# Side-chain changes in a minibinder for a plant CTLH domain-containing protein

A lone tryptophan marks the binding site on this CTLH domain-containing protein from flowering plants (Mesangiospermae). The site is mostly helical, with an aromatic loop and charged residues among its hydrophobic ones.

Target sequence: MSSLSRELVFLILQFLEEEKFKESVHKLEKESGFYFNMKYFEEKVQAGEWDEVEKYLTGFTKVDDNRYSMKIFFEIRKQKYLEALDRQDKAKAVEILVSDLKVFSTFNEELYKEITQLLTLGNFRYP

Starting binder, 64 residues: GAEELLRLHREYMREARRYDAEGDIGEPRRAIEKANDAFLLGIAEADSIPELRRVLREQRELEQ

Backbone model:
Amino acid sequence: MSSLSRELVFLILQFLEEEKFKESVHKLEKESGFYFNMKYFEEKVQAGEWDEVEKYLTGFTKVDDNRYSMKIFFEIRKQKYLEALDRQDKAKAVEILVSDLKVFSTFNEELYKEITQLLTLGNFRYP
Amino acid sequence: GAEELLRLHREYMREARRYDAEGDIGEPRRAIEKANDAFLLGIAEADSIPELRRVLREQRELEQ
Repeated sequence: MSSLSRELVFLILQFLEEEKFKESVHKLEKESGFYFNMKYFEEKVQAGEWDEVEKYLTGFTKVDDNRYSMKIFFEIRKQKYLEALDRQDKAKAVEILVSDLKVFSTFNEELYKEITQLLTLGNFRYP
Repeated sequence: GAEELLRLHREYMREARRYDAEGDIGEPRRAIEKANDAFLLGIAEADSIPELRRVLREQRELEQ
């Protein structure tokens, strides 16, 4: 990417942010690979909008790119699972376990078993 | 730890913005890639979501 193209993207991002077009800022940052918006990321993490957090991260890395990516995606998906357990929604917890968390079983089978066992305790409390 | 890596992220972002603002021929893309890597490593240092939330809040307050 030329320096002119980078300068134009930077100006566009500034304009979109000043005009409060937050979703457009996010998409352009993701598609251009310009830079990671910590303010946006924190906002979604604090609000517990885990699907949006994961969607944002996939613009920069994939689950299996390295051990750091695997760790953060695991923590996000585990949090979704724990929140479902806390509200006693076992159907959703099972769905997350077999669809979202299953990929991590090949990398740490013992941890996946420990997480699965939380379904069977019957008296789970999320801290 | 996470705090140090997120500080490096901010420093690399500042470097990239300086290149763009001054019109330097340097490598702002390389600085941005380092910033993104430092950020990813920093948030991966958190061992739980509560810890991640705390670290992110502290870093935002330091930038203000």

The binder has three helices. The second meets the target's aromatic loop at Tyr35 and Phe36, while the third lies against target Val45, Gln46 and Trp50. All structures and binding effects described here are computed, not measured. Each variant is built on and compared with the incumbent, the best design so far, and changes always refer to binder residues.

## 1. R53P

Binder Arg53, in the third helix, rests against target Gln46 and Trp50 and hydrogen-bonds with Val45 and Gln46. Proline here is expected to reduce affinity sharply, and no reliable pose emerges. It probably distorts the helix as well as removing a long contacting side chain.

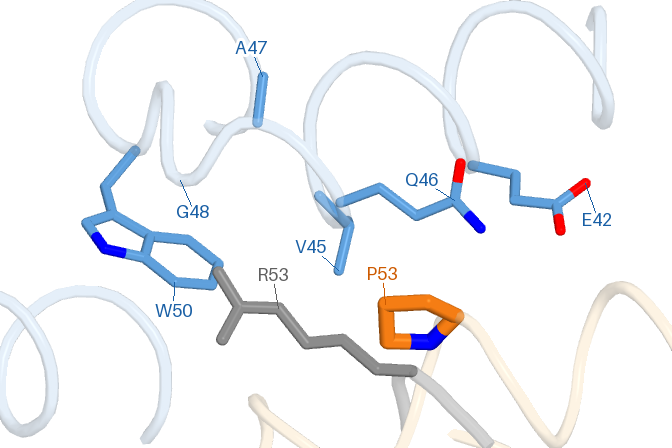
R53P near target Val45, Gln46 and Trp50, with the old side chain gray, the new one orange and target residues blue. Each close-up shows one of several predicted models, with close polar atoms joined by dashes; some don't hold up in repeat predictions, and the text doesn't count them.

## 2. I32L and R53W

I32L alters a second-helix contact with target Tyr35, while R53W replaces the arginine beside target Trp50. Together they are expected to reduce affinity greatly. The complex cannot be modelled confidently; tryptophan may be too bulky, but neither change is isolated.

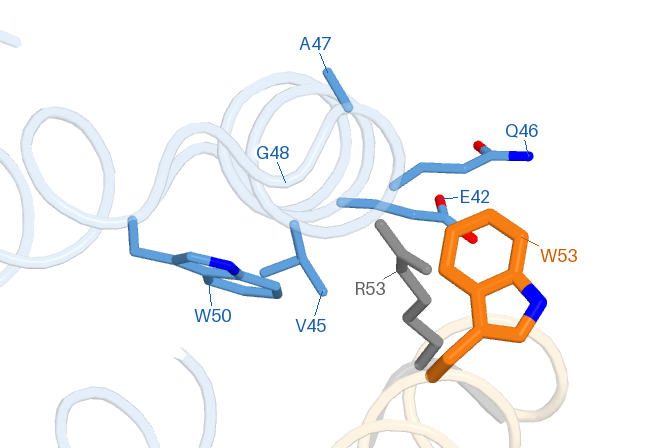
R53W beside target Val45, Gln46 and Trp50.

## 3. S48T and I49A

Binder loop residue Ser48 grazes target Glu75, and its neighbour Ile49 sits against target Trp50, Glu75 and Gln79. Substituting threonine and alanine is expected to reduce affinity steeply, leaving the pose uncertain. Lost packing around the tryptophan is plausible, though the loop change may contribute.

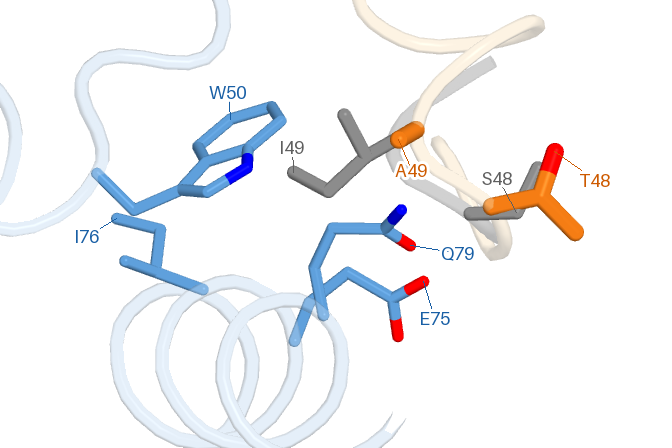
S48T and I49A with target Trp50, Glu75, Ile76 and Gln79.

## 4. A44W

Late in the second helix, Ala44 touches target Tyr68, and its backbone hydrogen-bonds to target Lys71. A44W is expected to reduce affinity. No dependable arrangement is found, perhaps because an indole ring cannot fit where the backbone approaches the target so closely.

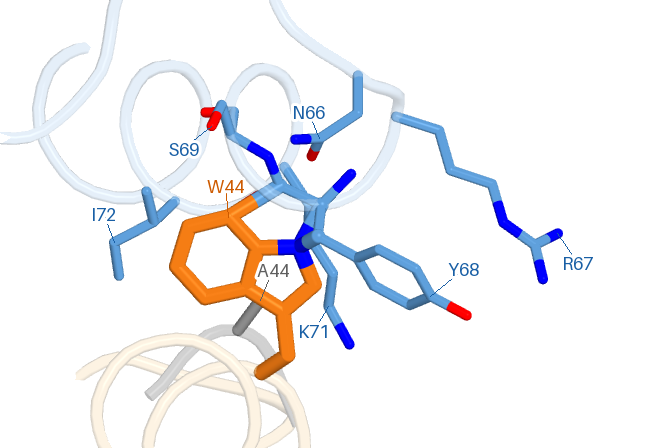
A44W near target Tyr68, Lys71 and Ile72.

## 5. R29V

Arg29, in the second helix, only brushes target Arg6. Valine is expected to enhance affinity, and this variant becomes the incumbent. Val29 nestles among target Arg6, Glu7, Phe10 and Phe34. Binder Asp20 gains contacts with target Phe10 and Gln14, and binder Glu33 forms a salt bridge to Arg6. A compact, neutral side chain probably relieves charge repulsion and suits the aromatic patch.

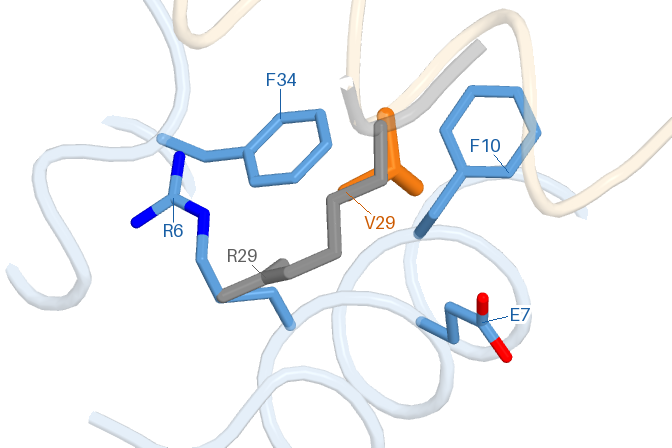
R29V among target Arg6, Glu7, Phe10 and Phe34, with the old binder laid onto the new pose.

## 6. E33W

E33W replaces the second-helix glutamate that now pairs with target Arg6, and is expected to reduce affinity. Tryptophan still touches the arginine but cannot form a salt bridge, the likely cost. Binder Met13 and Leu40 also lose contacts.

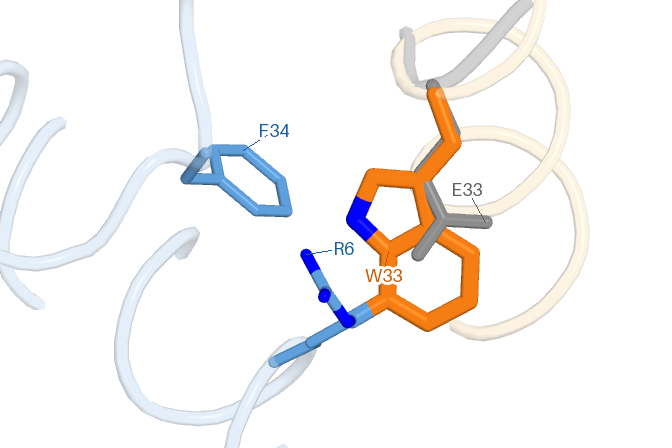
E33W beside target Arg6 and Phe34.

## 7. L52F

Leu52, in the third helix, leans on target Val45. With phenylalanine, predicted affinity is essentially unchanged, so the incumbent stays. The ring additionally reaches target Phe41, but losses elsewhere, including the salt bridge from binder Asp47 to target Lys71, may offset the gains.

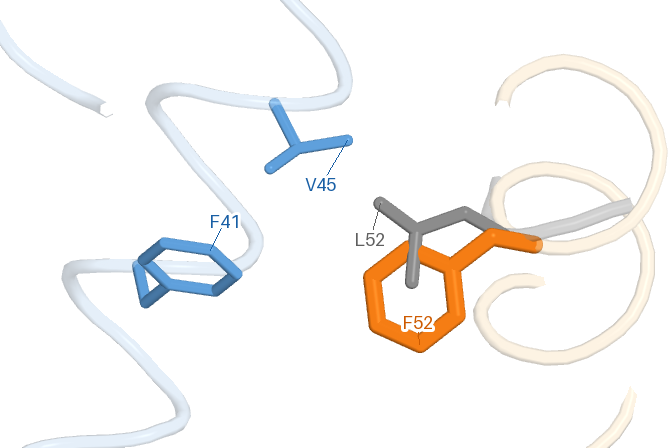
L52F with target Phe41 and Val45.

## 8. S48K

Lysine replaces the loop serine that lightly touches target Glu75. This is expected to reduce affinity severely, and the binder's placement becomes doubtful despite the nearby opposite charge. Serine may cap the start of the third helix, a role lysine fills poorly.

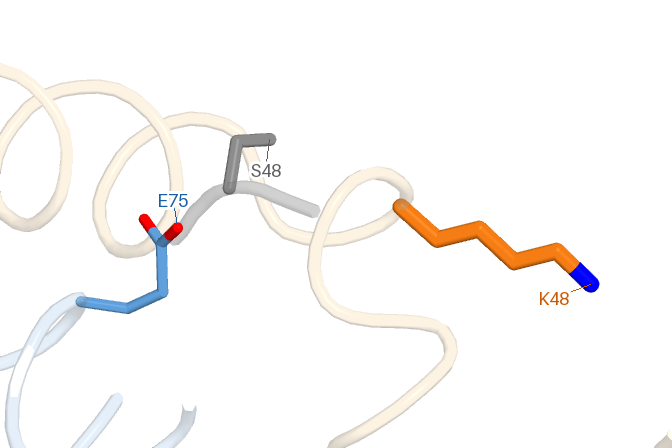
S48K near target Glu75, with the variant laid onto the earlier design's pose.

## 9. L52Y and E63Y

Tyrosines replace third-helix residues Leu52 and Glu63, which contact target Val45 and Met38, respectively. The pair is expected to reduce affinity greatly and yields no trustworthy pose. Since phenylalanine is tolerated at position 52, burial of the added hydroxyl is one suspect, but E63Y could equally be responsible.

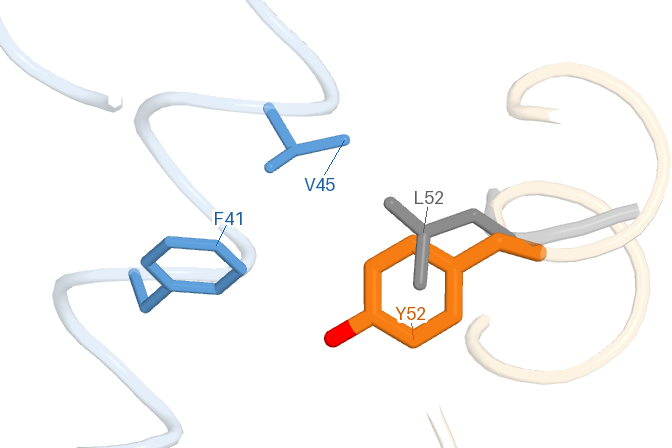
L52Y beside target Phe41 and Val45.

## 10. I49L

Ile49 opens the third helix against target Trp50, Glu75 and Gln79. Its isomer leucine is expected to reduce affinity. The same neighbours remain, but binder Arg53 loses its hydrogen bond to the target Gln46 backbone, suggesting that different branching shifts the local fit.

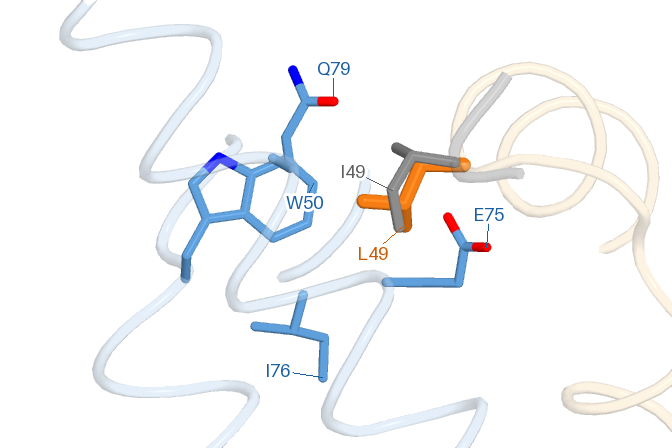
I49L among target Trp50, Glu75, Ile76 and Gln79.

## 11. I32W and R53M

I32W enlarges the residue lying on target Phe34 and Tyr35; R53M replaces the arginine bonded to the backbone of target Val45 and Gln46. The combination is expected to reduce affinity substantially. Without a credible pose, crowding at the aromatic loop and loss of positive charge both remain conjectures.

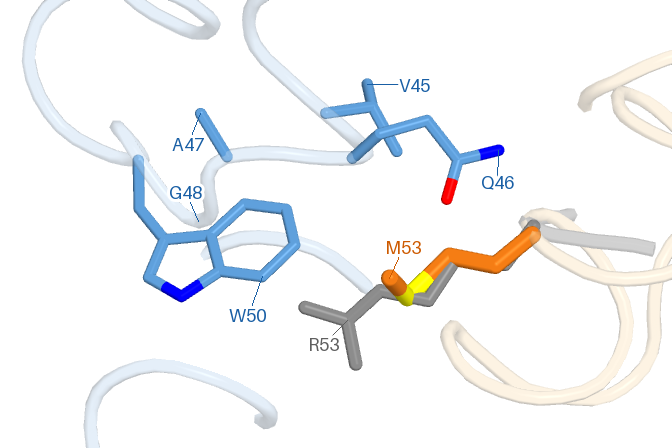
R53M near target Val45, Gln46 and Trp50.

## 12. P28A

Pro28 lies within the second helix, against target Phe10. Alanine is expected to enhance affinity greatly, and P28A joins R29V in the incumbent. Ala28 keeps the contact, while binder Ile25, Glu33 and Ile49 gain target Phe10, Phe34 and Ile76, respectively. Restoring a backbone amide hydrogen probably lets a more regular helix settle onto the target.

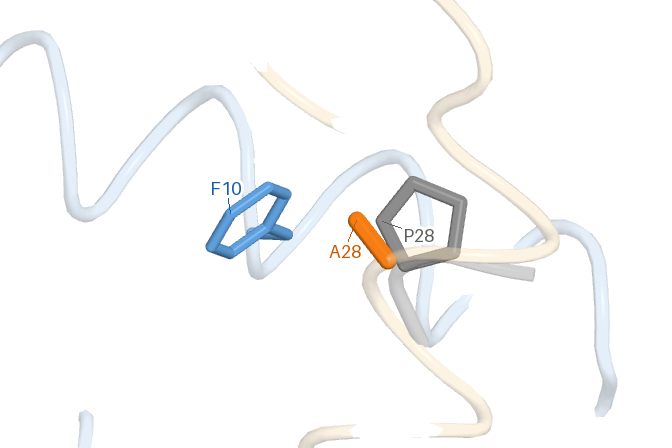
P28A against target Phe10.

## 13. I25A and L52D

I25A trims a second-helix residue touching target Glu7, Phe10 and Leu11, and L52D replaces the leucine on target Val45. This variant is expected to reduce affinity sharply. Ala25 loses Glu7, and Asp52 meets target Gln46 instead of Val45. Thinner packing and a charge beside a hydrophobic surface could both contribute.

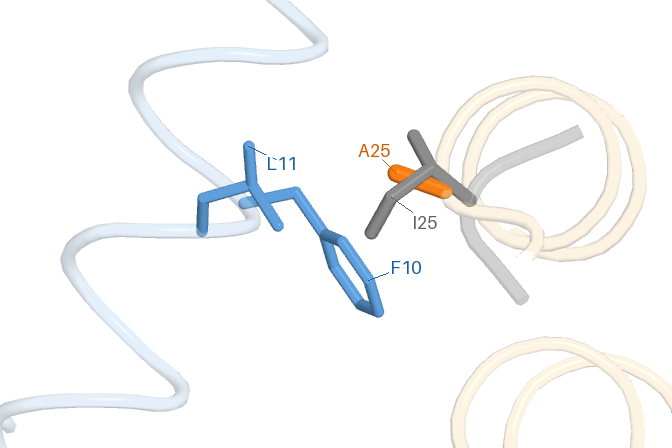
I25A near target Phe10 and Leu11, with the old binder laid onto the new pose.

## 14. L40V

In the incumbent, second-helix Leu40 contacts target Phe36. Shortening it to valine is expected to reduce affinity. Val40 makes no consistent target contact, so it probably lacks the reach; valine is also less suited to helices.

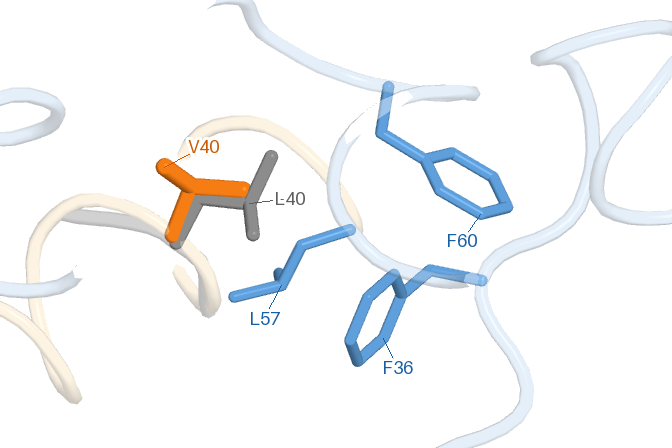
L40V with target Phe36, Leu57 and Phe60.

## 15. V29F and R53D

V29F enlarges the valine among target Arg6, Glu7, Phe10 and Phe34, while R53D reverses the charge beside target Gln46 and Trp50. These changes are expected to reduce affinity severely, and the binding geometry is unresolved. The ring may crowd its niche, and aspartate would poorly complement the target's backbone carbonyls.

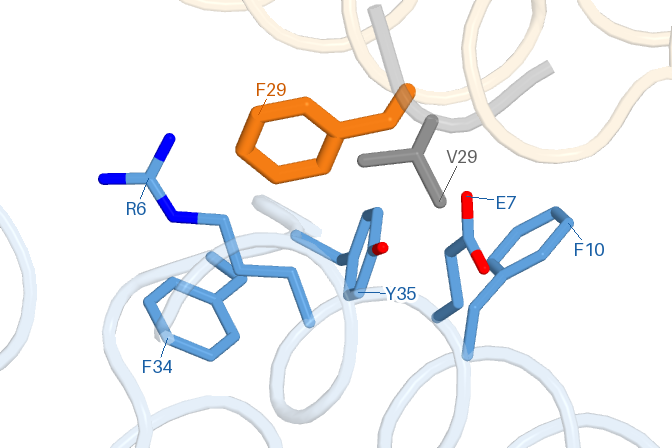
V29F among target Arg6, Glu7, Phe10 and Phe34.

## 16. V29R

Arginine returns in place of the valine between target Arg6 and Phe10, now with binder Ala28 present. The reversal is expected to reduce affinity greatly. Arg29 touches only target Ser3 and Arg6, and binder Ile25 and Ala28 lose Phe10. A long, positive side chain apparently keeps this stretch from seating.

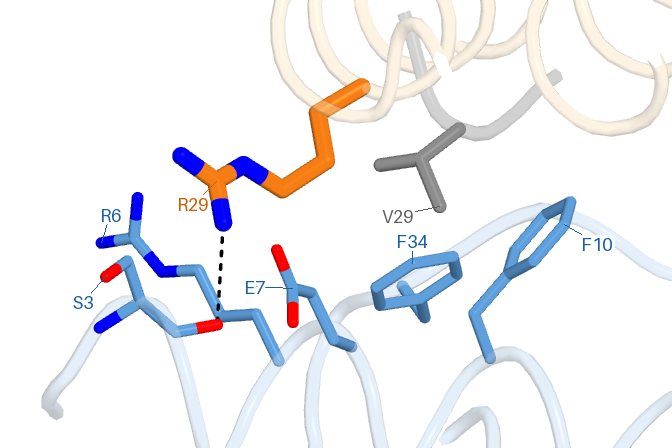
V29R with target Ser3, Arg6, Phe10 and Phe34.

## 17. F39A and R53K

Second-helix Phe39 contacts target Phe36, Met38 and Phe41, while binder Arg53 engages target Val45, Gln46 and Trp50. Alanine and lysine together are expected to enhance affinity, and both are carried forward. Ala39 retains only Phe36, which binder Ile43 now also reaches. Lys53 keeps the arginine's neighbours but not its side-chain hydrogen bonds, and binder Arg57 gains a bond to Gln46. Removing bulk may ease packing, but the contacts do not clearly explain the gain.

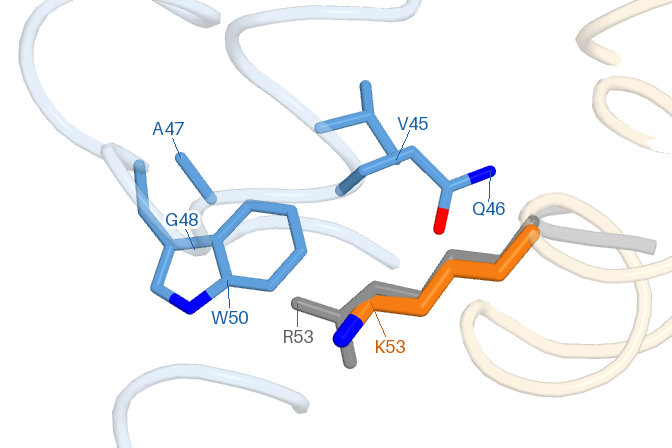
R53K beside target Val45, Gln46 and Trp50.

## 18. D20N and K53R

D20N neutralizes a first-helix residue touching target Phe10 and Gln14, and K53R replaces the lysine against target Val45, Gln46 and Trp50. Affinity is expected to stay about level, and neither change is kept. Asn20 preserves the aspartate's contacts, and Arg53 regains its bonds to the target backbone. This hints that F39A drove the preceding gain, although D20N prevents a clean comparison.

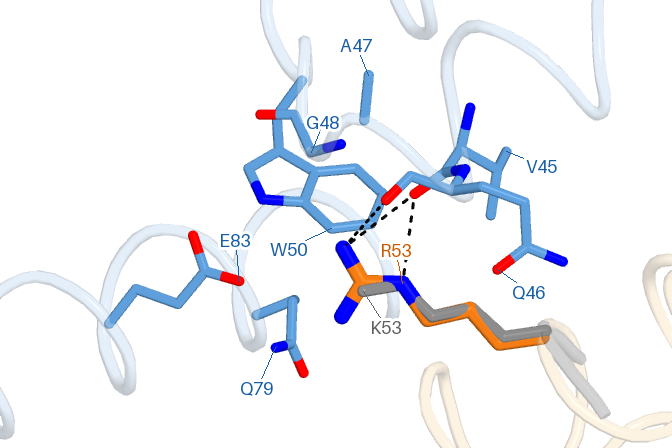
K53R near target Val45, Gln46, Trp50 and Glu83.

## 19. P50S and L56V

In the third helix, Pro50 skims target Gln79, and Leu56 covers target Phe41, Glu42 and Val45. Changing them to serine and valine is expected to reduce affinity. Ser50 has no lasting contact, and binder Val56 and Lys53 both lose Val45. Shorter reach at position 56 is a plausible cause, though it is not tested alone.

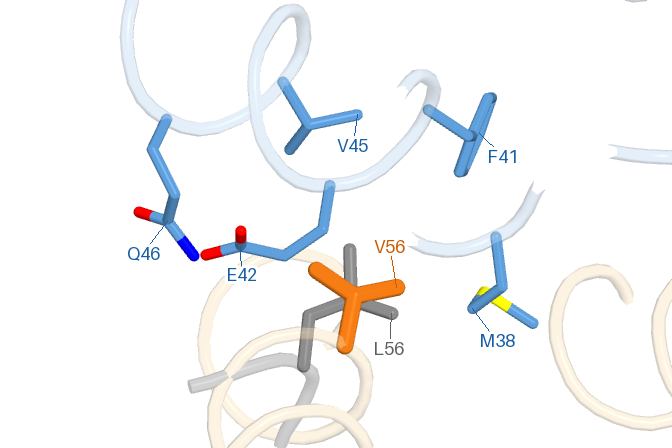
L56V with target Phe41, Glu42 and Val45.

## The resulting design and the target's preferences

The best design is variant 17, carrying P28A, R29V, F39A and R53K. Together these changes are expected to enhance affinity greatly over the start, and the interface is predicted with confidence.

Final sequence: GAEELLRLHREYMREARRYDAEGDIGEAVRAIEKANDAALLGIAEADSIPELKRVLREQRELEQ

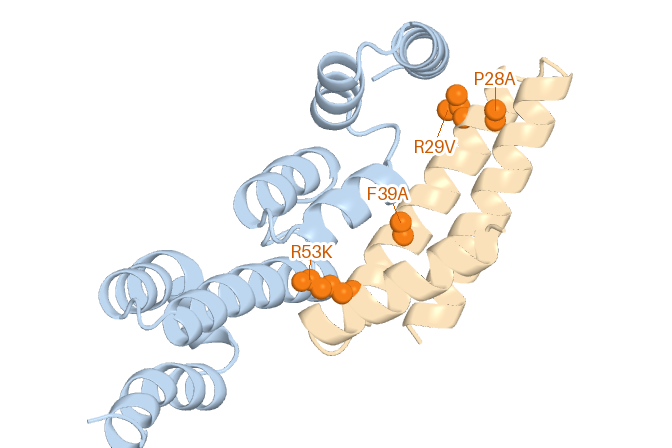
The final complex, with the target pale blue, the binder pale orange and side chains that differ from the start as orange spheres.

Around target Phe10 and Phe34, the predictions favor a regular helix with aliphatic side chains: binder Ile25, Ala28, Val29 and Ile32. Target Arg6 is better matched by glutamate than tryptophan at binder position 33. Further along this helix, the favored binder combines small residues at 39 and 44 with leucine at 40, while its Asn36 and Ile43, never varied, engage the target's aromatic loop.

Around target Trp50 and Val45, the predictions favor binder isoleucine at 49, leucine or phenylalanine at 52, a long positive side chain at 53 and probably leucine at 56, with serine at 48 leading into the helix.

They disfavor proline at binder positions 28 and 53, arginine at 29, valine at 40, tryptophan at 44 and lysine at 48. Polar residues at 52 and aromatic ones at 29, 32 or 53 also look unpromising, though that evidence comes only from paired changes.